The starting design is a 73-residue minibinder whose two helices lie against TsaB, a Helicobacter protein required for threonylcarbamoyladenosine formation in tRNA.

Target: MQSPVHVGVYSSDYRLIHVFSVSKPTNFALSEIFEALLEWIKERCYQIQALYYARGPGSFMAMKLTHVFMHTWALLNPVPLYSTLGFAFNQHAPIKAFGKMYYVLSQEQVTLCALESVLEIPMSLPPVLDSSVFCTNNQPLYLLPPV

Starting design: MSEEEEEEEILKEAEEYKEIFKNFLERQYEENHGDEDYKRYQKALEYMTKEMHKFAIEFIEFMRKKRKYLKKQ

A model of the two together, with the target as the first chain:
Amino acid sequence: MQSPVHVGVYSSDYRLIHVFSVSKPTNFALSEIFEALLEWIKERCYQIQALYYARGPGSFMAMKLTHVFMHTWALLNPVPLYSTLGFAFNQHAPIKAFGKMYYVLSQEQVTLCALESVLEIPMSLPPVLDSSVFCTNNQPLYLLPPV
Amino acid sequence: MSEEEEEEEILKEAEEYKEIFKNFLERQYEENHGDEDYKRYQKALEYMTKEMHKFAIEFIEFMRKKRKYLKKQ
Repeated sequence: MQSPVHVGVYSSDYRLIHVFSVSKPTNFALSEIFEALLEWIKERCYQIQALYYARGPGSFMAMKLTHVFMHTWALLNPVPLYSTLGFAFNQHAPIKAFGKMYYVLSQEQVTLCALESVLEIPMSLPPVLDSSVFCTNNQPLYLLPPV
Repeated sequence: MSEEEEEEEILKEAEEYKEIFKNFLERQYEENHGDEDYKRYQKALEYMTKEMHKFAIEFIEFMRKKRKYLKKQ
């Protein structure tokens, strides 16, 4: 997850109908957004049917906090929980790791590569959610180069 | 800042994050009452507490590996 944090509300036919965004650290942003989200759906008599999130790669802090938040929520409010890689939200561009290192998706593998100046594409919510790229293996992706 | 001071700050941040999530869970539980809601609240609180403790340890290990890698560059 990158700052600002975005949460999209998708209809049952997977079309984006609303976006919440907060420019705060992940721990503050998610709880703030979900409090607003719950009021928003209550006014409209909607119910959350499933949660979809990016499990990484990215900032270690953002990945872990998002993981803990989403799984904690799903324990309190049982709903299906799915995840995918962050590349689904930035047109498969490299994702900055640290220094000159970037996470790169190639042939369905994520690797850590040293890259020169790279045009970063901001994370954005797709107008249509492609559920086929999500899975239930919801482990954070922690990548470091080999020693 | 020394590596030891940085790691102590990570532990402090982990405690702060734990309090934020705990307060959020308490507010959500207060909005949903019932025997099954209480059991789910207890499981969620237990999970969150355990994972935040592991977060601090995992983050320190990640930072140590990252420092080692950057020194080799």

The binder's first helix sets F21 and F24 against a largely hydrophobic target surface around L65, F69 and W73. Its second helix runs from the target's L76 past F60 to F98 and P145. All structures and outcomes here are model predictions, not experimental findings. Each round makes swaps in the reference, the best design so far.

Round 1. What does F24Y + L25I do to the interaction? The binder's F24 rests on the target's S31, F34, E35, F69 and W73, and its L25 on T72.

Result: It loosens the predicted interaction, and the reference stays. No reliable pose emerges, so contacts cannot show which swap is responsible.

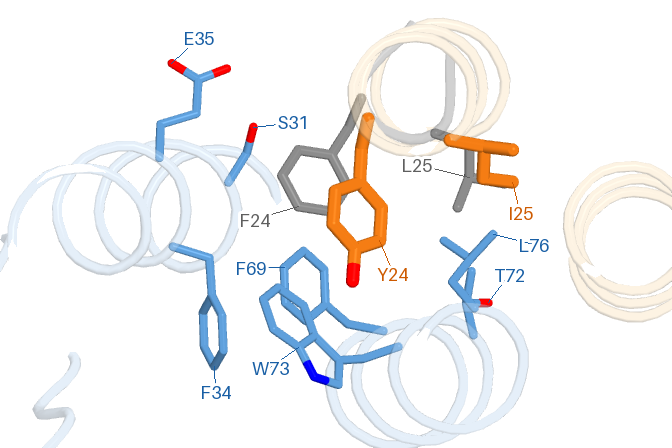
F24Y + L25I near the target's F34, F69, T72 and W73, with old side chains gray, new ones orange and target residues blue. Throughout, dashed lines are the polar contacts of just the one model drawn; the text follows the consensus of the predictions, so the two can differ.

Round 2. How would binding shift with F21I + L25W? The binder's F21 touches the target's N27, L65, V68 and F69, and its L25 touches T72.

Result: It would likely weaken, so neither swap is kept. Again the pose is uncertain. Both rounds replace L25, which may tolerate reshaping poorly, but neither isolates it.

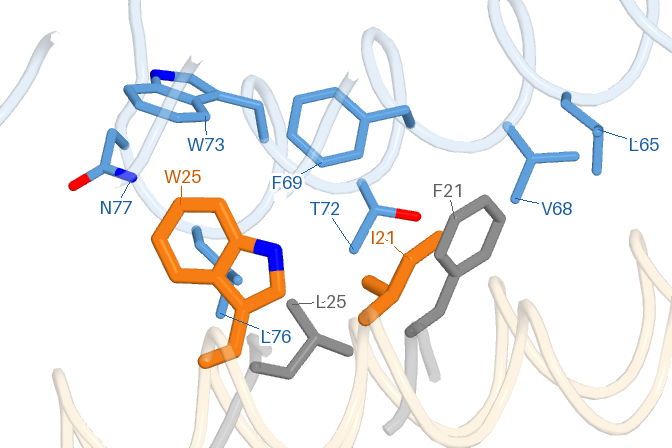
F21I + L25W near the target's L65, V68, F69 and T72.

Round 3. Is binding increased, decreased or unchanged by F55T + F59K? Both binder phenylalanines lie on the target's F60 and M61, and F55 also meets K64.

Result: Increased, in the prediction, and this becomes the reference. T55 retains the target's M61 and K64, while K59 covers F60 and M61. Two bulky rings may have crowded this patch, and lysine's hydrocarbon stem can still pack there.

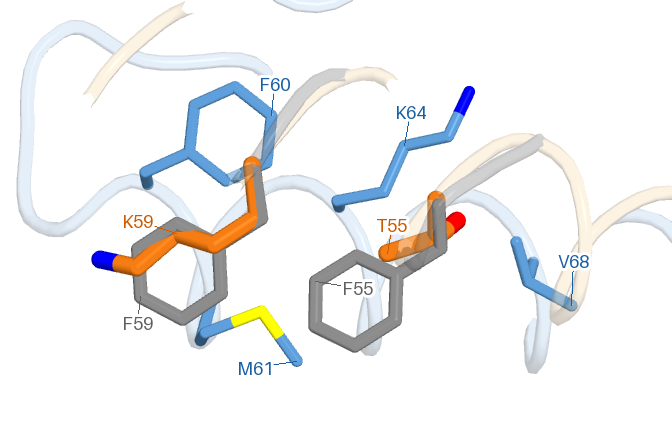
F55T + F59K beside the target's F60, M61 and K64.

Round 4. What does Y17Q + Q42E + K65R do to the interaction? The binder's Y17 touches the target's N27 and L65, its K65 touches L144, and its Q42 has no lasting partner.

Result: It tightens the modelled interaction, and all three swaps carry forward. Their partners are unchanged, but the binder's H33 and M48 now reach the target's L76 and T72, respectively. The binder may settle differently, though no single swap can be credited.

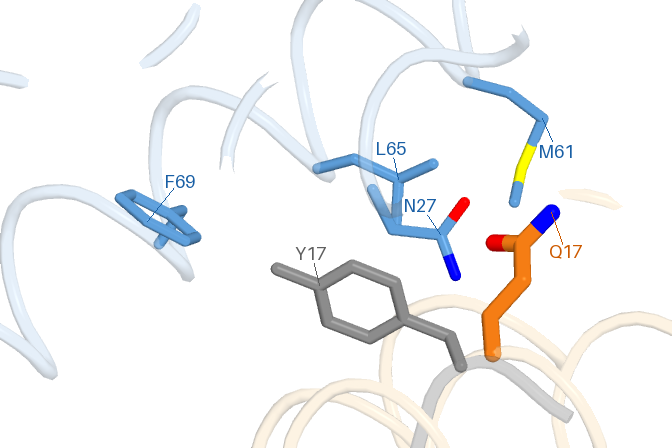
Y17Q beside the target's N27 and L65.

Round 5. How would binding shift with I20L + E51L + K66S? These binder residues lean on the target's F28, V68 and F98, respectively.

Result: It would likely weaken, and the reference stands. Those contacts survive and L20 adds the target's N27, while the binder's K72 leaves V147. The contacts offer no clear explanation.

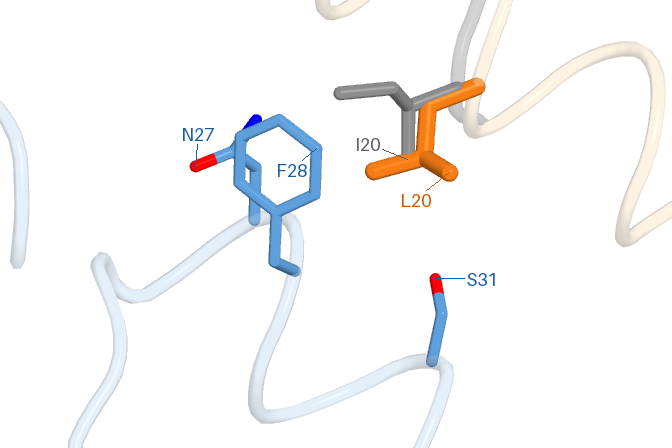
I20L beside the target's N27 and F28.

Round 6. Is binding increased, decreased or unchanged by R27K + Y69F? The binder's R27 forms a salt bridge with the target's E35, and its Y69 sits on F98 and P145.

Result: Essentially unchanged in the model, so the reference stays. Lysine preserves the salt bridge, and the binder's F69 adds the target's M101 and P146. Extra contacts need not mean a better design.

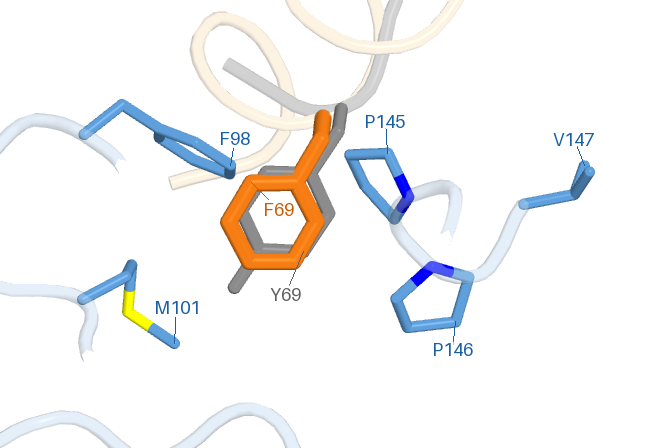
Y69F among the target's F98, M101, P145 and P146.

Round 7. What does R27K + H33Y + E51M do to the interaction? The binder's R27 pairs with the target's E35, its loop residue H33 touches L76 and hydrogen-bonds to N77, and its E51 meets V68.

Result: Nothing notable; the predicted interaction holds, and the swaps are dropped. Each replacement preserves its predecessor's contacts, which may explain the tie.

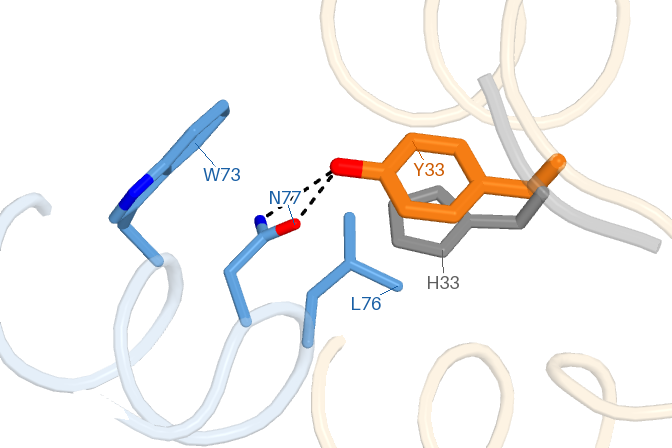
H33Y beside the target's L76 and N77.

Round 8. How would binding shift with K59E + F62A? The binder's K59 lies on the target's F60 and M61, and its F62 on F60 and L144.

Result: It would likely weaken sharply, and the reference remains. E59 loses the target's F60, and the binder's T55 loses M61. A62 keeps its partners but offers only a methyl group. Shorter side chains probably leave this hydrophobic patch poorly covered, though the charge reversal may also matter.

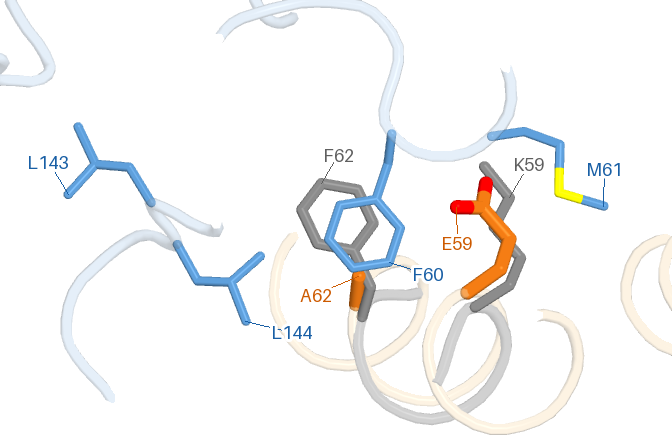
K59E + F62A beside the target's F60, M61 and L144.

Round 9. Is binding increased, decreased or unchanged by R27Q + Y47Q + L70M? The binder's R27 pairs with the target's E35, its Y47 spans V68, H71, T72 and L75, and its L70 grazes F98.

Result: Greatly decreased, by prediction, so nothing is kept. M70 settles on the target's F98, but neutral Q27 forfeits the salt bridge and Q47 retains only L75. Losing the charge pair, the broad aromatic surface or both is the likely cost.

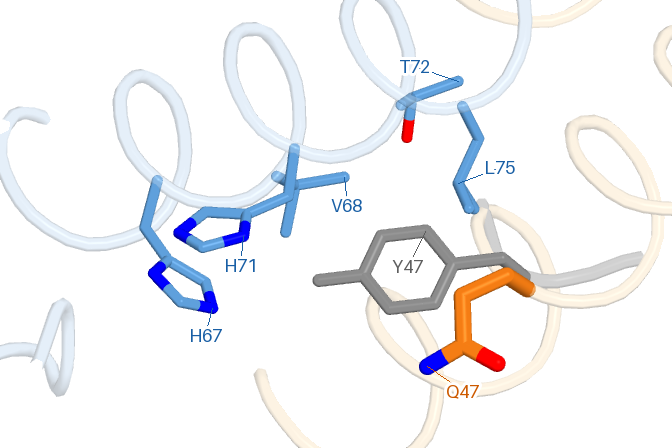
Y47Q beside the target's V68, H71, T72 and L75.

Round 10. What does F24Y + M48L do to the interaction? The binder's F24 nestles among the target's S31, F34, E35, F69 and W73, and its M48 touches T72.

Result: It tightens the predicted interaction, giving a new reference. Y24 keeps the ring's contacts and adds a hydrogen bond to the target's W73, while L48 only brushes V68 and T72. That bond may help. Round 1's setback could then reflect L25I or the different background.

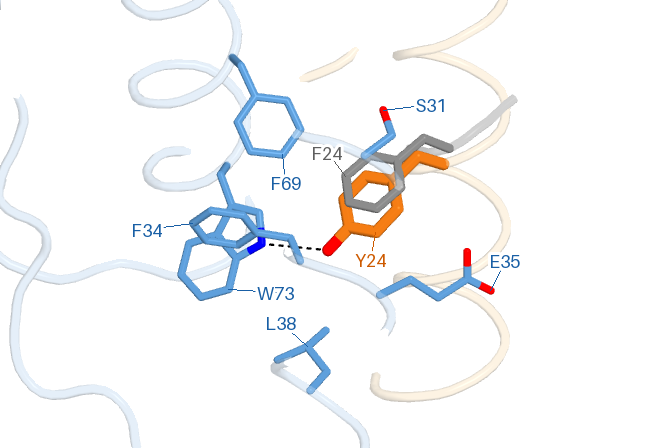
F24Y among the target's S31, F34, E35, F69 and W73.

Round 11. How would binding shift with Y38E + Y69F? The binder's Y38 has no consistent target contact, and its Y69 rests on F98 and P145.

Result: It would likely weaken, so the reference holds. The binder's F69 again gains the target's M101 and P146, but its L25, Y29 and H33 all leave L76. Its E38 stays off the target and might act indirectly, through the binder's fold.

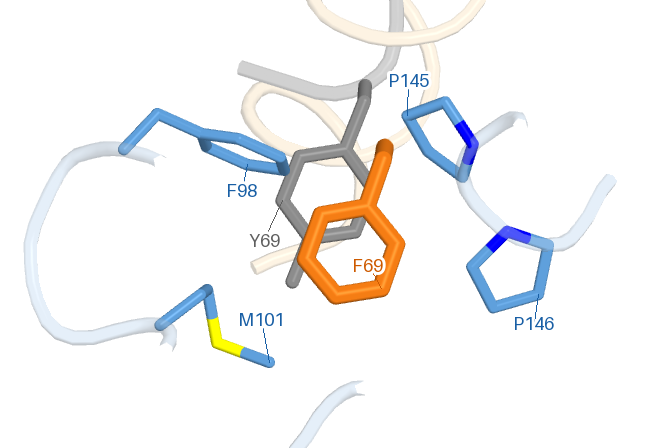
Y69F against the target's F98, M101, P145 and P146.

Round 12. Is binding increased, decreased or unchanged by E36I + T49E? Neither binder residue regularly touches the target.

Result: Decreased, as computed, and both are discarded. E49 still has no partner. I36 reaches the target's L76, but the binder's L25 and Y29 lose it and its Q28 leaves W73. The new contact may come at the expense of established packing.

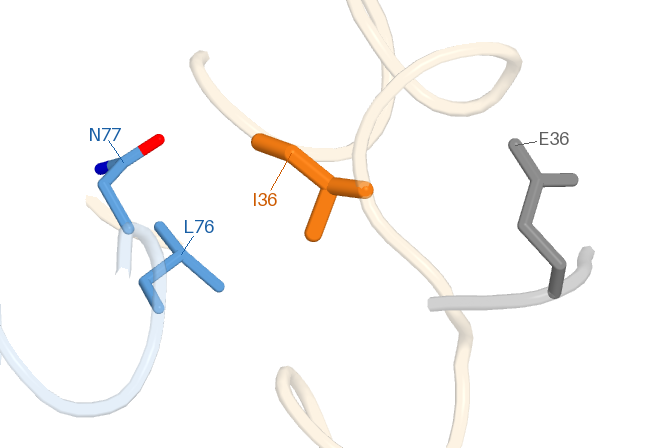
E36I near the target's L76 and N77, with the old binder overlaid on the new pose.

Round 13. What does E16I + E31K + Y69F do to the interaction? The binder's E16 has no stable partner, its E31 skims the target's K42, and its Y69 sits on F98 and P145.

Result: It loosens the modelled interaction, and the reference stays. I16 finds no partner, K31 merely skims the target's E39, and the binder's F69 spreads as before. The binder's L25 and Y29 again leave L76, a loss that may matter, although its cause is unclear.

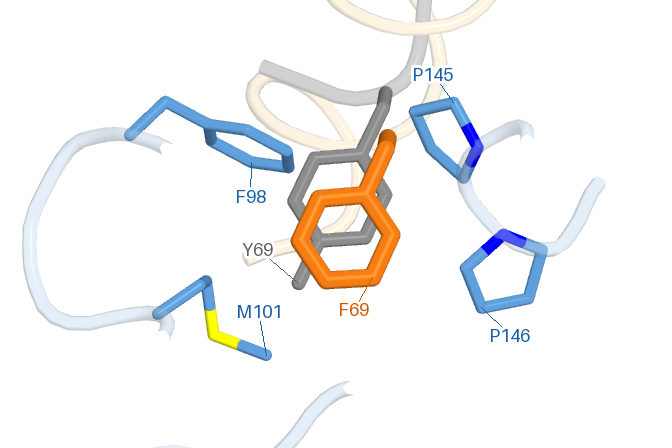
Y69F near the target's F98, M101, P145 and P146.

Round 14. How would binding shift with I20T + Y69F? The binder's I20 touches the target's N27 and F28, and its Y69 touches F98 and P145.

Result: It would probably strengthen, and this becomes the reference. T20 keeps both partners and hydrogen-bonds to the target's N27, which isoleucine and leucine side chains cannot do. The binder's F69 again adds M101 and P146. Since Y69F has also accompanied a tie and losses, T20 is the likelier contributor, though it is not tested alone.

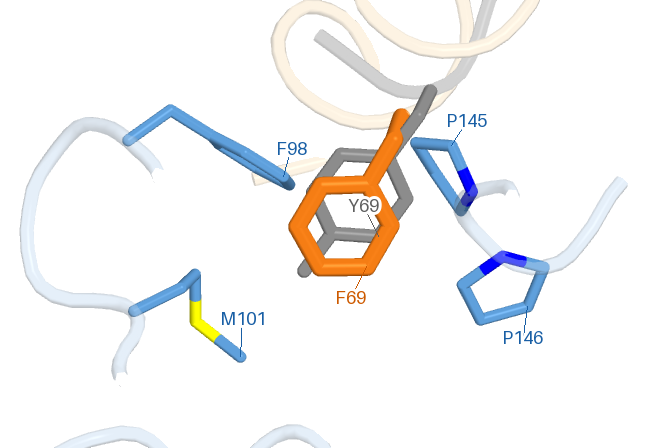
Y69F beside the target's F98, M101, P145 and P146.

Round 15. Is binding increased, decreased or unchanged by E16T + H33W? The binder's E16 lacks a regular partner, while its H33 touches the target's L76 and hydrogen-bonds to N77.

Result: About unchanged in the prediction, so the reference remains. T16 grazes the target's N27, and W33 keeps L76 without the hydrogen bond, suggesting that bond is dispensable.

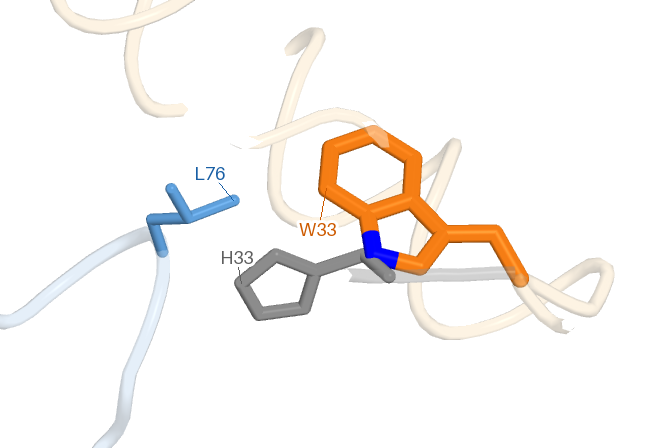
H33W beside the target's L76, with the old binder overlaid on the new pose.

Round 16. What does R40N + F62Y do to the interaction? The binder's R40 touches the target's L76 and P78 and hydrogen-bonds to L76's backbone, while its F62 lies on F60 and L144.

Result: Nothing notable; the predicted interaction holds, as does the reference. N40 retains only packing against the target's L76, and Y62 keeps both partners. Either ring appears adequate at position 62.

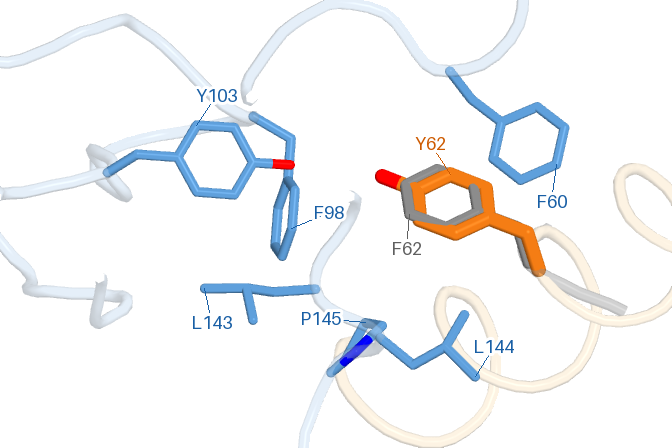
F62Y near the target's F60 and L144.

The best design is that of round 14, carrying Y17Q + I20T + F24Y + Q42E + M48L + F55T + F59K + K65R + Y69F. It is predicted to be far better than the start, with a confidently modelled interface.

Final design: MSEEEEEEEILKEAEEQKETFKNYLERQYEENHGDEDYKRYEKALEYLTKEMHKTAIEKIEFMRRKRKFLKKQ

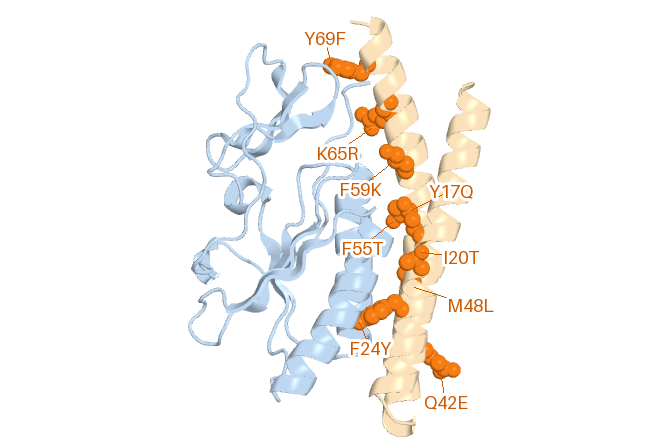
The whole final complex, with the target pale blue, the binder pale orange and side chains that differ from the start as orange spheres.

The predictions favor a hydrophobic interface with well-placed polar groups, although every swap is judged in combination. On the binder's first helix, they favor threonine at 20 for the target's N27, phenylalanine at 21 for L65 and F69, tyrosine at 24 for W73, leucine at 25 for T72 and L76, and a positive charge at 27 for E35.

On the second helix, they favor tyrosine at 47 across the target's V68 to L75, threonine at 55 and lysine at 59 by M61, and aromatic rings at 62 for F60 and L144 and at 69 for F98 and P145. Binder positions 33 and 40 seem tolerant. The models argue against shrinking the rings at 47 and 62, putting an acid at 59, neutralizing 27 or disturbing the packing around the target's L76, and they give no reason to add hydrophobic bulk for its own sake.